Editing a minibinder against alpha-ribazole phosphatase

The target was alpha-ribazole phosphatase from Methylophilaceae: MNLYLLRHTQPDVAPGICYGQTDLGLAASFDAELQRIRAGLAEVHVDHVHSSPLQRCQRLAAALAAGKVHQDPRLMELDFGEWELQLWETIPRGLVEVWTEDYVQHAPPGGESFFDLQQRAISFFDEVSANNEDLLVVTHAGVIRALLAHALNMQLLDAFRLRVDYGSLSQLELQDGRVTVSAVNRRF

The starting design was a 63-residue helical minibinder: MTHDEAERIVSLLYRRVDALDGLDDADEPEDIVYAVILELSKVLGSAALAVYGELRRKIRAKQ

The predicted pose of the binder on its target:
């Protein structure tokens, strides 16, 4: 089976703002980004479309899907808790430094760790892997990195070495219990 | 890195140097890195902060 991981388009948010599960709107560039993604996916055929329920994912998924979009909250971005919608430059540097030292185990205040995110992403992956169907999954960079790191048996602390741009496609191939990463950050 | 990405980083560094007037008494190497990381976060989001964490771990490993 093929699992296509699509990162959402650019959200409507000012540069330098921390966000994760805040339900941001879409940037004015959405229609142009959608046109490029549609063209790039013209030869990609899937049985089902799954999406994060956040609108930047759901609206893209709805525009790409021929039928129903299956929303799954396990596909949401990292919850940055109290840091949500703050400028990175205004968050106390000492708190940011504690978090960046080990963001796998440490959570922003009131948020979740990257380990927590990976566990829910793996739960989704294990569930859908049982069906042997080709899937498009519209989600966030954190989820895509977490699943790629899982497939590669990569330490999660190193997952940001994987570049995942807006509107990019990454691909997992699953066959006979073997997982292959066949694409990372394919841009259109 | 693309040429366009490299030129963008150069532009960010020039803008940050212009803004350094208020940092005279800071721990200059780490303070400069953090300032650049904050500018990169405007493009790379939280991925820039992960780079900062990695750079700090490398610096401590040399001490």

The binder's second and third helices lay across a largely helical site on the target. Trp88, Val96, Tyr103 and Phe160 formed a hydrophobic surface there, bordered by charged residues including Arg93, Glu97, Glu101 and Arg161. All structures and binding changes described here were computed, and none was measured in the lab.

The first round's variant, G53H/R56K, was predicted to be strongly destabilizing for binding. In the binder's third helix, Gly53 had grazed the target's Thr100, and Arg56 had formed a salt bridge with its Glu97. The variant could not be placed reliably on the target. Lysine keeps the positive charge, so the added bulk at 53 was the likelier cause, though the edits came together.

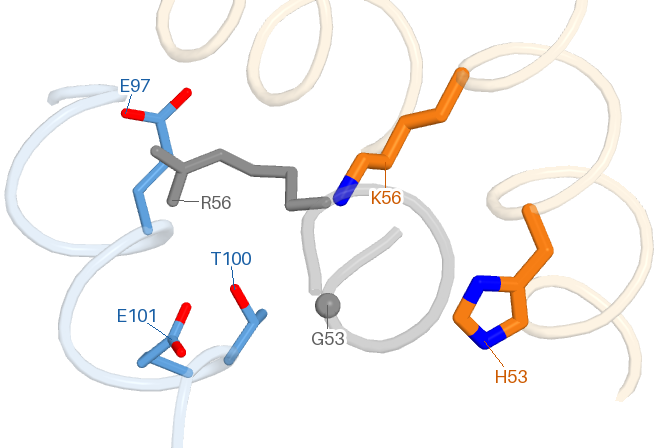
G53H/R56K laid onto the earlier design's pose near target Glu97, Thr100 and Glu101, with old side chains gray, new ones orange and target residues blue. Here and below, any dashes link polar atoms that lie close in one sampled model; only those that persist from model to model count as bonds in the text.

Round two made one edit, G53N, and the predicted outcome was a steep decline. Again no dependable binding pose emerged. Since even a modest side chain did this alone, glycine probably allowed the helix to lie close against the target's Thr100.

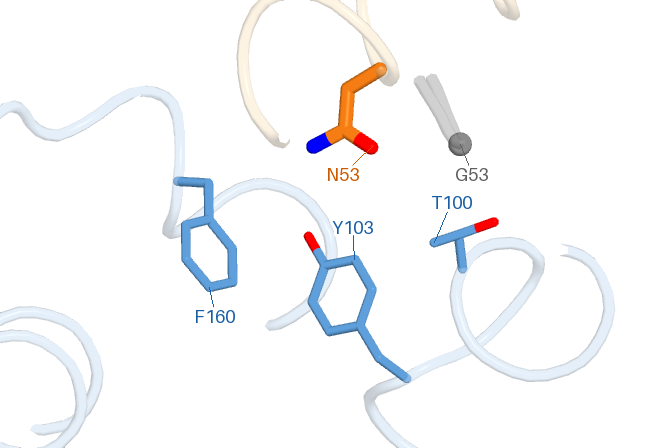
G53N laid onto the earlier design's pose, with target Thr100, Tyr103 and Phe160.

In round three, the model suggested that D27E/E54D enhanced recognition of the target, and the pair was carried forward. Binder residue 27, in the second helix, made no lasting contact in either form. In the third helix, the shorter Asp54 kept the salt bridge to the target's Arg161 and now rested against its Phe160, while binder His3 picked up target Arg163. A closer fit may have helped, but neither edit was tested alone.

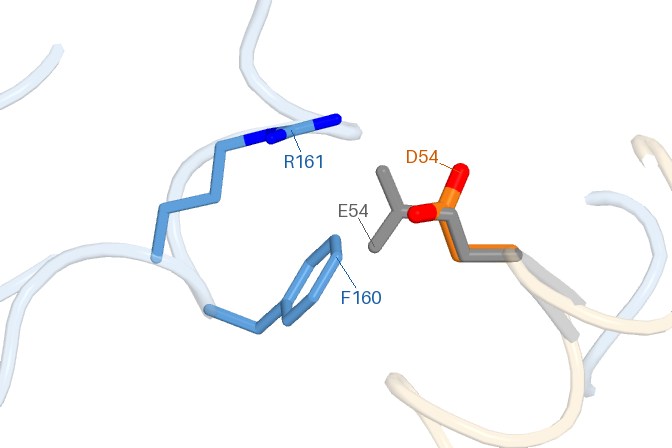
E54D with target Phe160 and Arg161.

Round four's variant, E30L, was computed to stabilize binding and became the running best. Glu30, in the binder's second helix, had sat near the target's like-charged Glu97. Leucine only brushed target Arg93, so the gain probably came from relieving repulsion. The target's Phe160 also traded binder partners, leaving Val51 and Asp54 for Ala47.

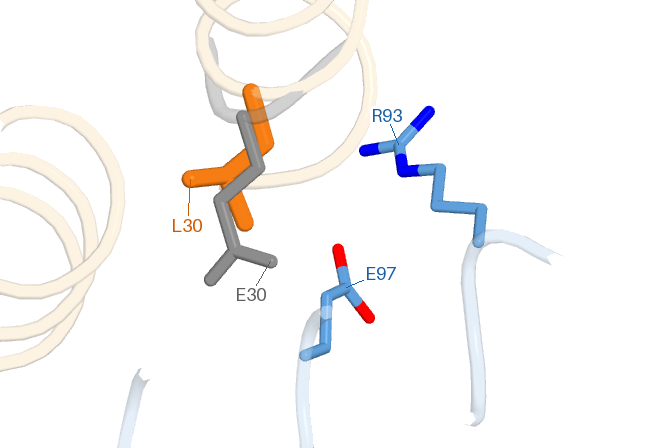
E30L with target Arg93 and Glu97.

Round five introduced L38Y/S46I/L49F, and predicted binding declined. On the binder's second helix, Tyr38 kept leucine's packing on target Trp88 and Glu89 and added a hydrogen bond to the latter. On the third, Phe49 retained target Trp88 and Val96, while Ile46 kept Phe80 and exchanged Trp88 for Trp99, Phe114 and Phe160. Binder Ser41 also lost Trp88. Crowding around that tryptophan was possible, but the contacts singled out no culprit.

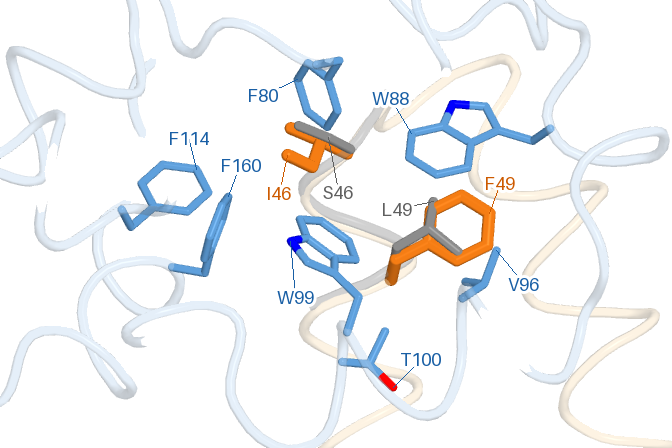
S46I and L49F among target Phe80, Trp88, Val96, Trp99, Phe114 and Phe160.

In round six, the model suggested that E7K left recognition essentially unchanged, and it was not kept. Glu7, in the binder's first helix, had only skimmed the target's Arg163. Lysine packed against that arginine but brought positive charge near both it and Arg187, and binder His3 lost its hold on Arg163. These effects may have cancelled.

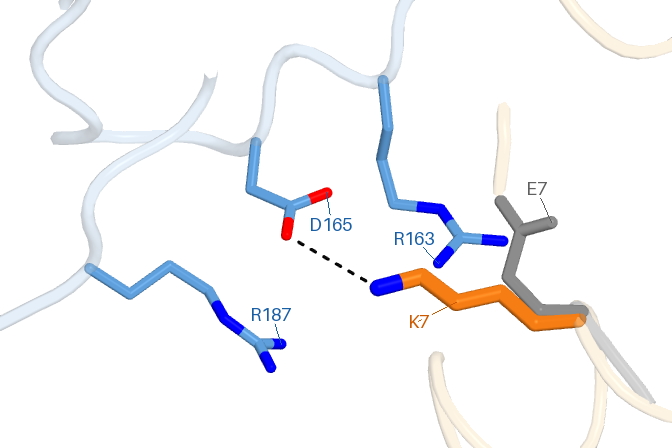
E7K with target Arg163, Asp165 and Arg187.

Round seven's variant, L49Y/R56L, was predicted to destabilize binding. Binder Tyr49 kept the target's Trp88 and Val96, reached Trp99 and made a backbone hydrogen bond with Thr100, but binder Leu38 and Ser41 came off Trp88. Leu56 gave up arginine's salt bridges to target Glu97 and Glu101, leaving that acidic patch without its partner. Either loss could have outweighed the new contacts.

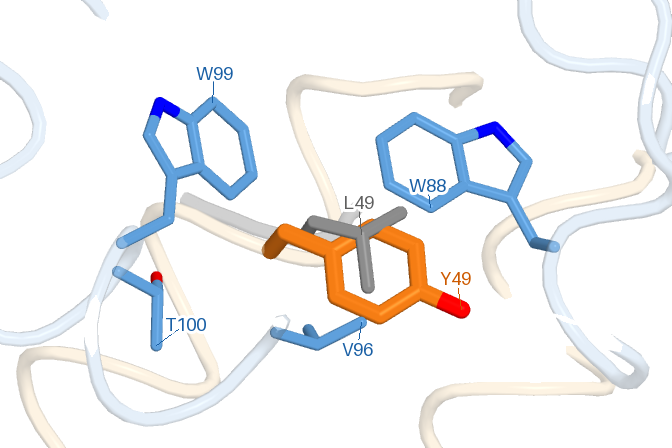
L49Y with target Trp88, Val96, Trp99 and Thr100.

Round eight brought L49D/R57Q, and predicted binding fell sharply. The binder's Leu49 had lain on target Trp88 and Val96, and its Arg57 had hydrogen-bonded to the backbone of Thr100 and Glu101 while leaning on Leu157. The variant had no trustworthy pose. Burying a carboxylate against a hydrophobic surface is costly, which made Asp49 the main suspect.

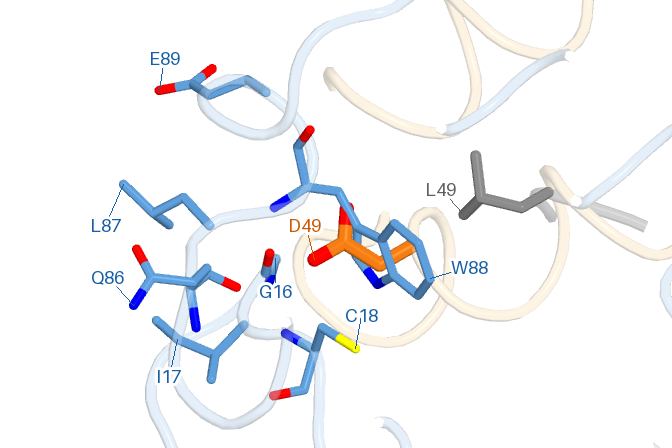
L49D laid onto the earlier design's pose, with target residues including Gly16, Ile17, Trp88 and Glu89.

In round nine, the model suggested that R57Q alone made little difference to recognition, and the running best stood. Glutamine lost the backbone hydrogen bonds and the packing on target Leu157, keeping only a light touch on Glu101. Those contacts were apparently dispensable, which strengthened the case against Asp49 in the previous round.

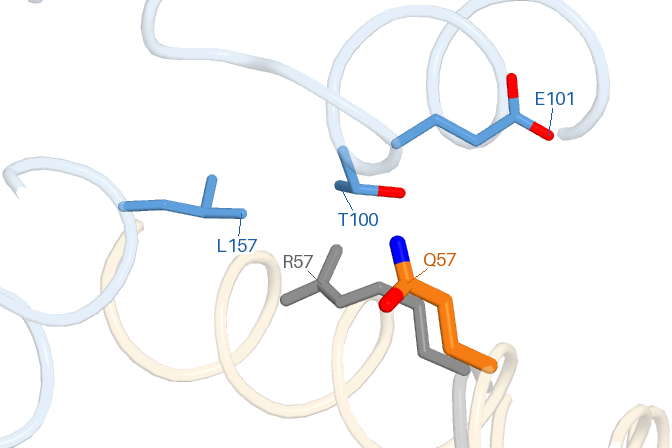
R57Q with target Thr100, Glu101 and Leu157.

Round ten's variant, H3Q/E7Y/S46Y, was computed to stabilize binding and became the running best. In the binder's first helix, Gln3 packed on target Asp165, giving up histidine's hydrogen bonds to it and Arg163, while Tyr7 lay against Arg163. At the start of the third helix, Ser46 had touched only target Phe80 and Trp88. Tyr46 extended to Phe114 and Phe160 as well, and hydrogen-bonded to Glu77 and the backbone of Gly142. A ring tipped with a hydroxyl suits such an aromatic pocket with polar partners inside, though its contribution was not isolated.

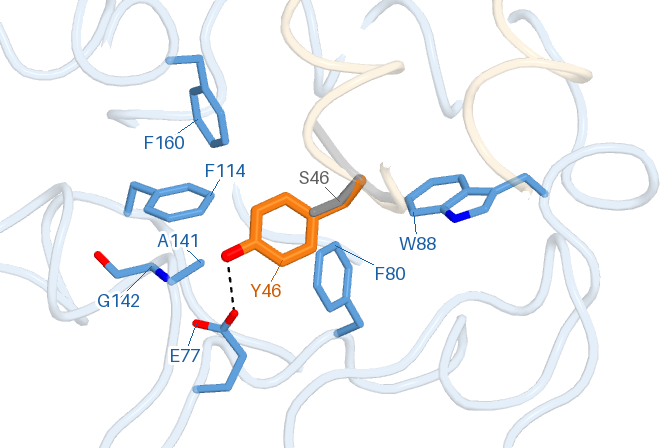
S46Y among target Glu77, Phe80, Trp88, Phe114, Ala141, Gly142 and Phe160.

Round eleven made the edit S41F, and the predicted outcome was a large decline. Ser41, in the binder's second helix, had sat lightly against target Gly16 and Trp88. Phenylalanine pressed on both and on Ile17. Binder Leu49 gained target Trp99, but Tyr46 lost Trp88, suggesting that the new ring disturbed the packing next door.

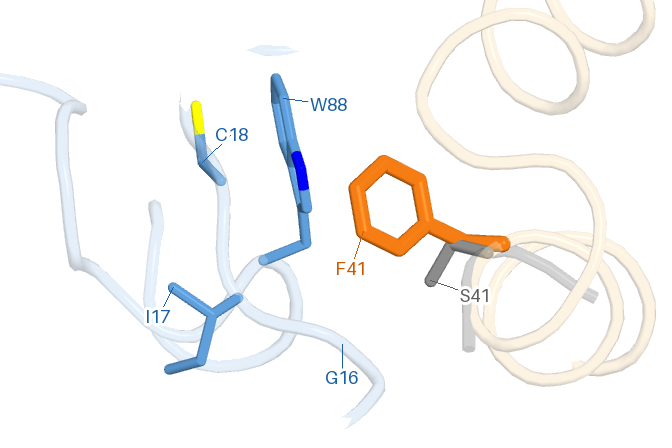
S41F with target Gly16, Ile17, Cys18 and Trp88.

In round twelve, the model suggested that Y46W/G53L hindered recognition. Binder Trp46 kept the aromatic contacts and added target Leu78 and Trp99, but lost the hydrogen bonds to Glu77 and Gly142. Leu53 found room against target Thr100 and Tyr103, while binder Arg57 lost its backbone hydrogen bonds, as though the helix had been nudged. A side chain at 53 could therefore be accommodated, perhaps at a price, but the two edits' effects could not be separated.

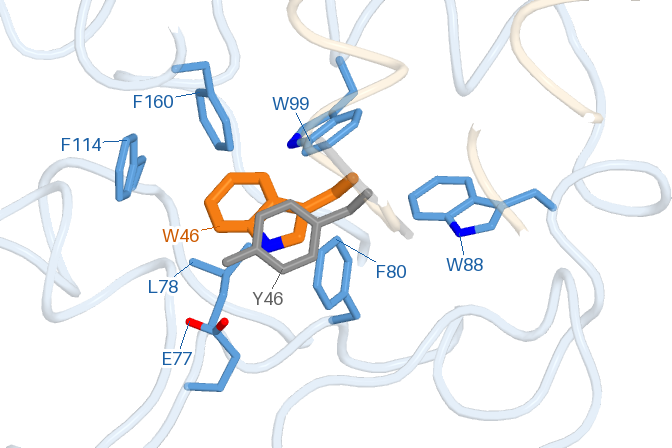
Y46W with target Glu77, Leu78, Phe80, Trp88, Trp99, Phe114 and Phe160.

Round thirteen's variant, A47I/G53R/R57Y, was predicted to be severely destabilizing for binding. All three edits lay in the binder's third helix, where Ala47 had rested on target Phe160, Gly53 beside Thr100, and Arg57 on Glu101 and Leu157. No convincing complex was obtained. Arginine in the tight space at 53 was a plausible cause, although the other edits may have contributed.

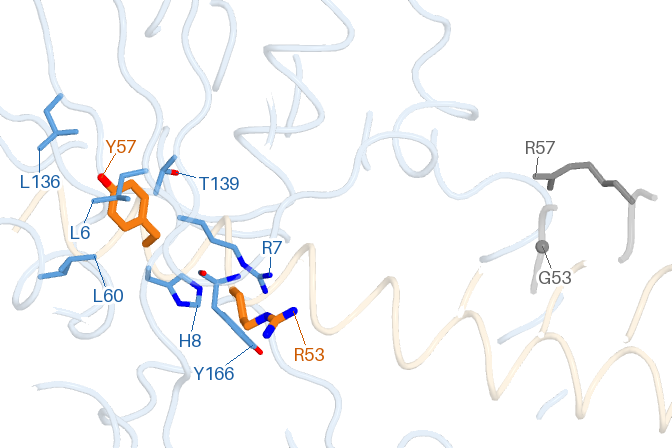
G53R and R57Y laid onto the earlier design's pose, with target residues including Arg7, His8, Thr139 and Tyr166.

Round fourteen introduced G45Y/G53P/R56E, and predicted binding dropped steeply. The binder's Gly45, in the loop before the third helix, had made no persistent contact, and the variant's pose was too uncertain to interpret. Each edit carried a risk: tyrosine could strain a glycine turn, proline disrupts helices, and Glu56 put negative charge where arginine had paired with target Glu97 and Glu101.

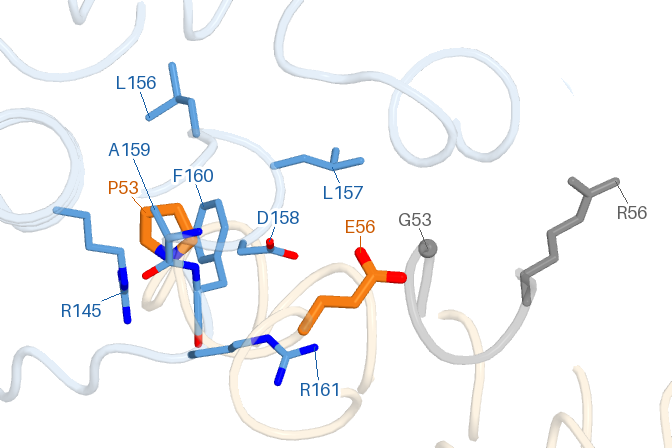
G53P and R56E laid onto the earlier design's pose, with target residues including Arg145, Leu157, Phe160 and Arg161.

In round fifteen, the model suggested that D31E/S41H hindered recognition. In the binder's second helix, Glu31 lost the salt bridge that aspartate had made to target Arg93, and Leu30 lost its backbone hydrogen bond there, although Glu27 took over the charge pairing. His41 packed on target Gly16 and Trp88 and hydrogen-bonded to the tryptophan. As with phenylalanine, a ring at 41 added contact without a predicted gain, though here the rearrangement around Arg93 may have shared the blame.

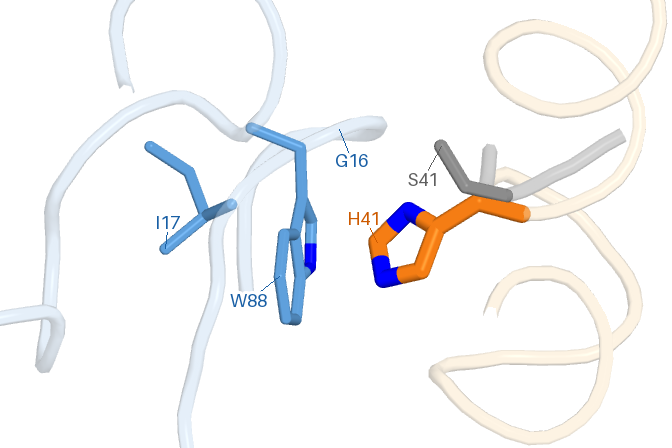
S41H with target Gly16, Ile17 and Trp88.

The best design overall came from round ten and carried H3Q/E7Y/D27E/E30L/S46Y/E54D. It had a confidently modelled interface and was predicted to bind far better than the start: MTQDEAYRIVSLLYRRVDALDGLDDAEEPLDIVYAVILELSKVLGYAALAVYGDLRRKIRAKQ

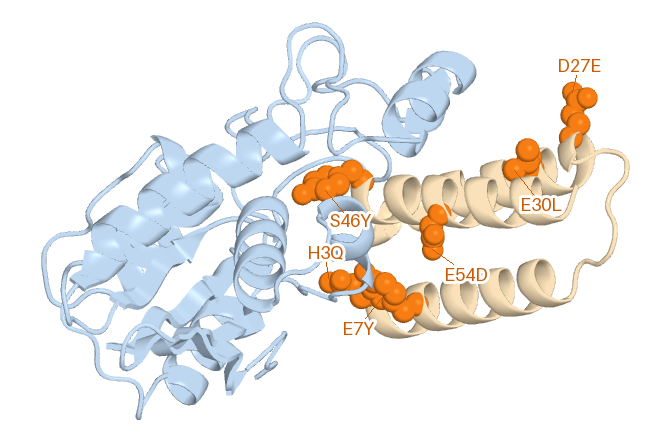
The whole final complex, with the target pale blue, the binder pale orange and side chains that differ from the start as orange spheres.

For this target, the predictions favored an interface built on the binder's third helix. Tyrosine at 46 appeared to suit both the target's aromatic pocket and its Glu77 and Gly142. Leucines at 38 and 49 covered target Trp88, and alanines at 47 and 50 lay against Phe160. Small residues were preferred nearby, with the clearest evidence for glycine at 53 and serine at 41.

Around that core, the favored design matched the target's charges. Binder Arg56 faced Glu97 and Glu101, Asp31 paired with Arg93, Asp4 paired with Arg163 and Arg187, and an uncharged residue at 30 avoided repelling Glu97. Binder positions 7 and 57 tolerated some change. The predictions argued against replacing Gly53 or putting a ring at 41 and, less directly, against an acid at 49 or losing the positive charge at 56. Extra contacts alone were a poor guide, since several variants gained them and were still expected to bind less well.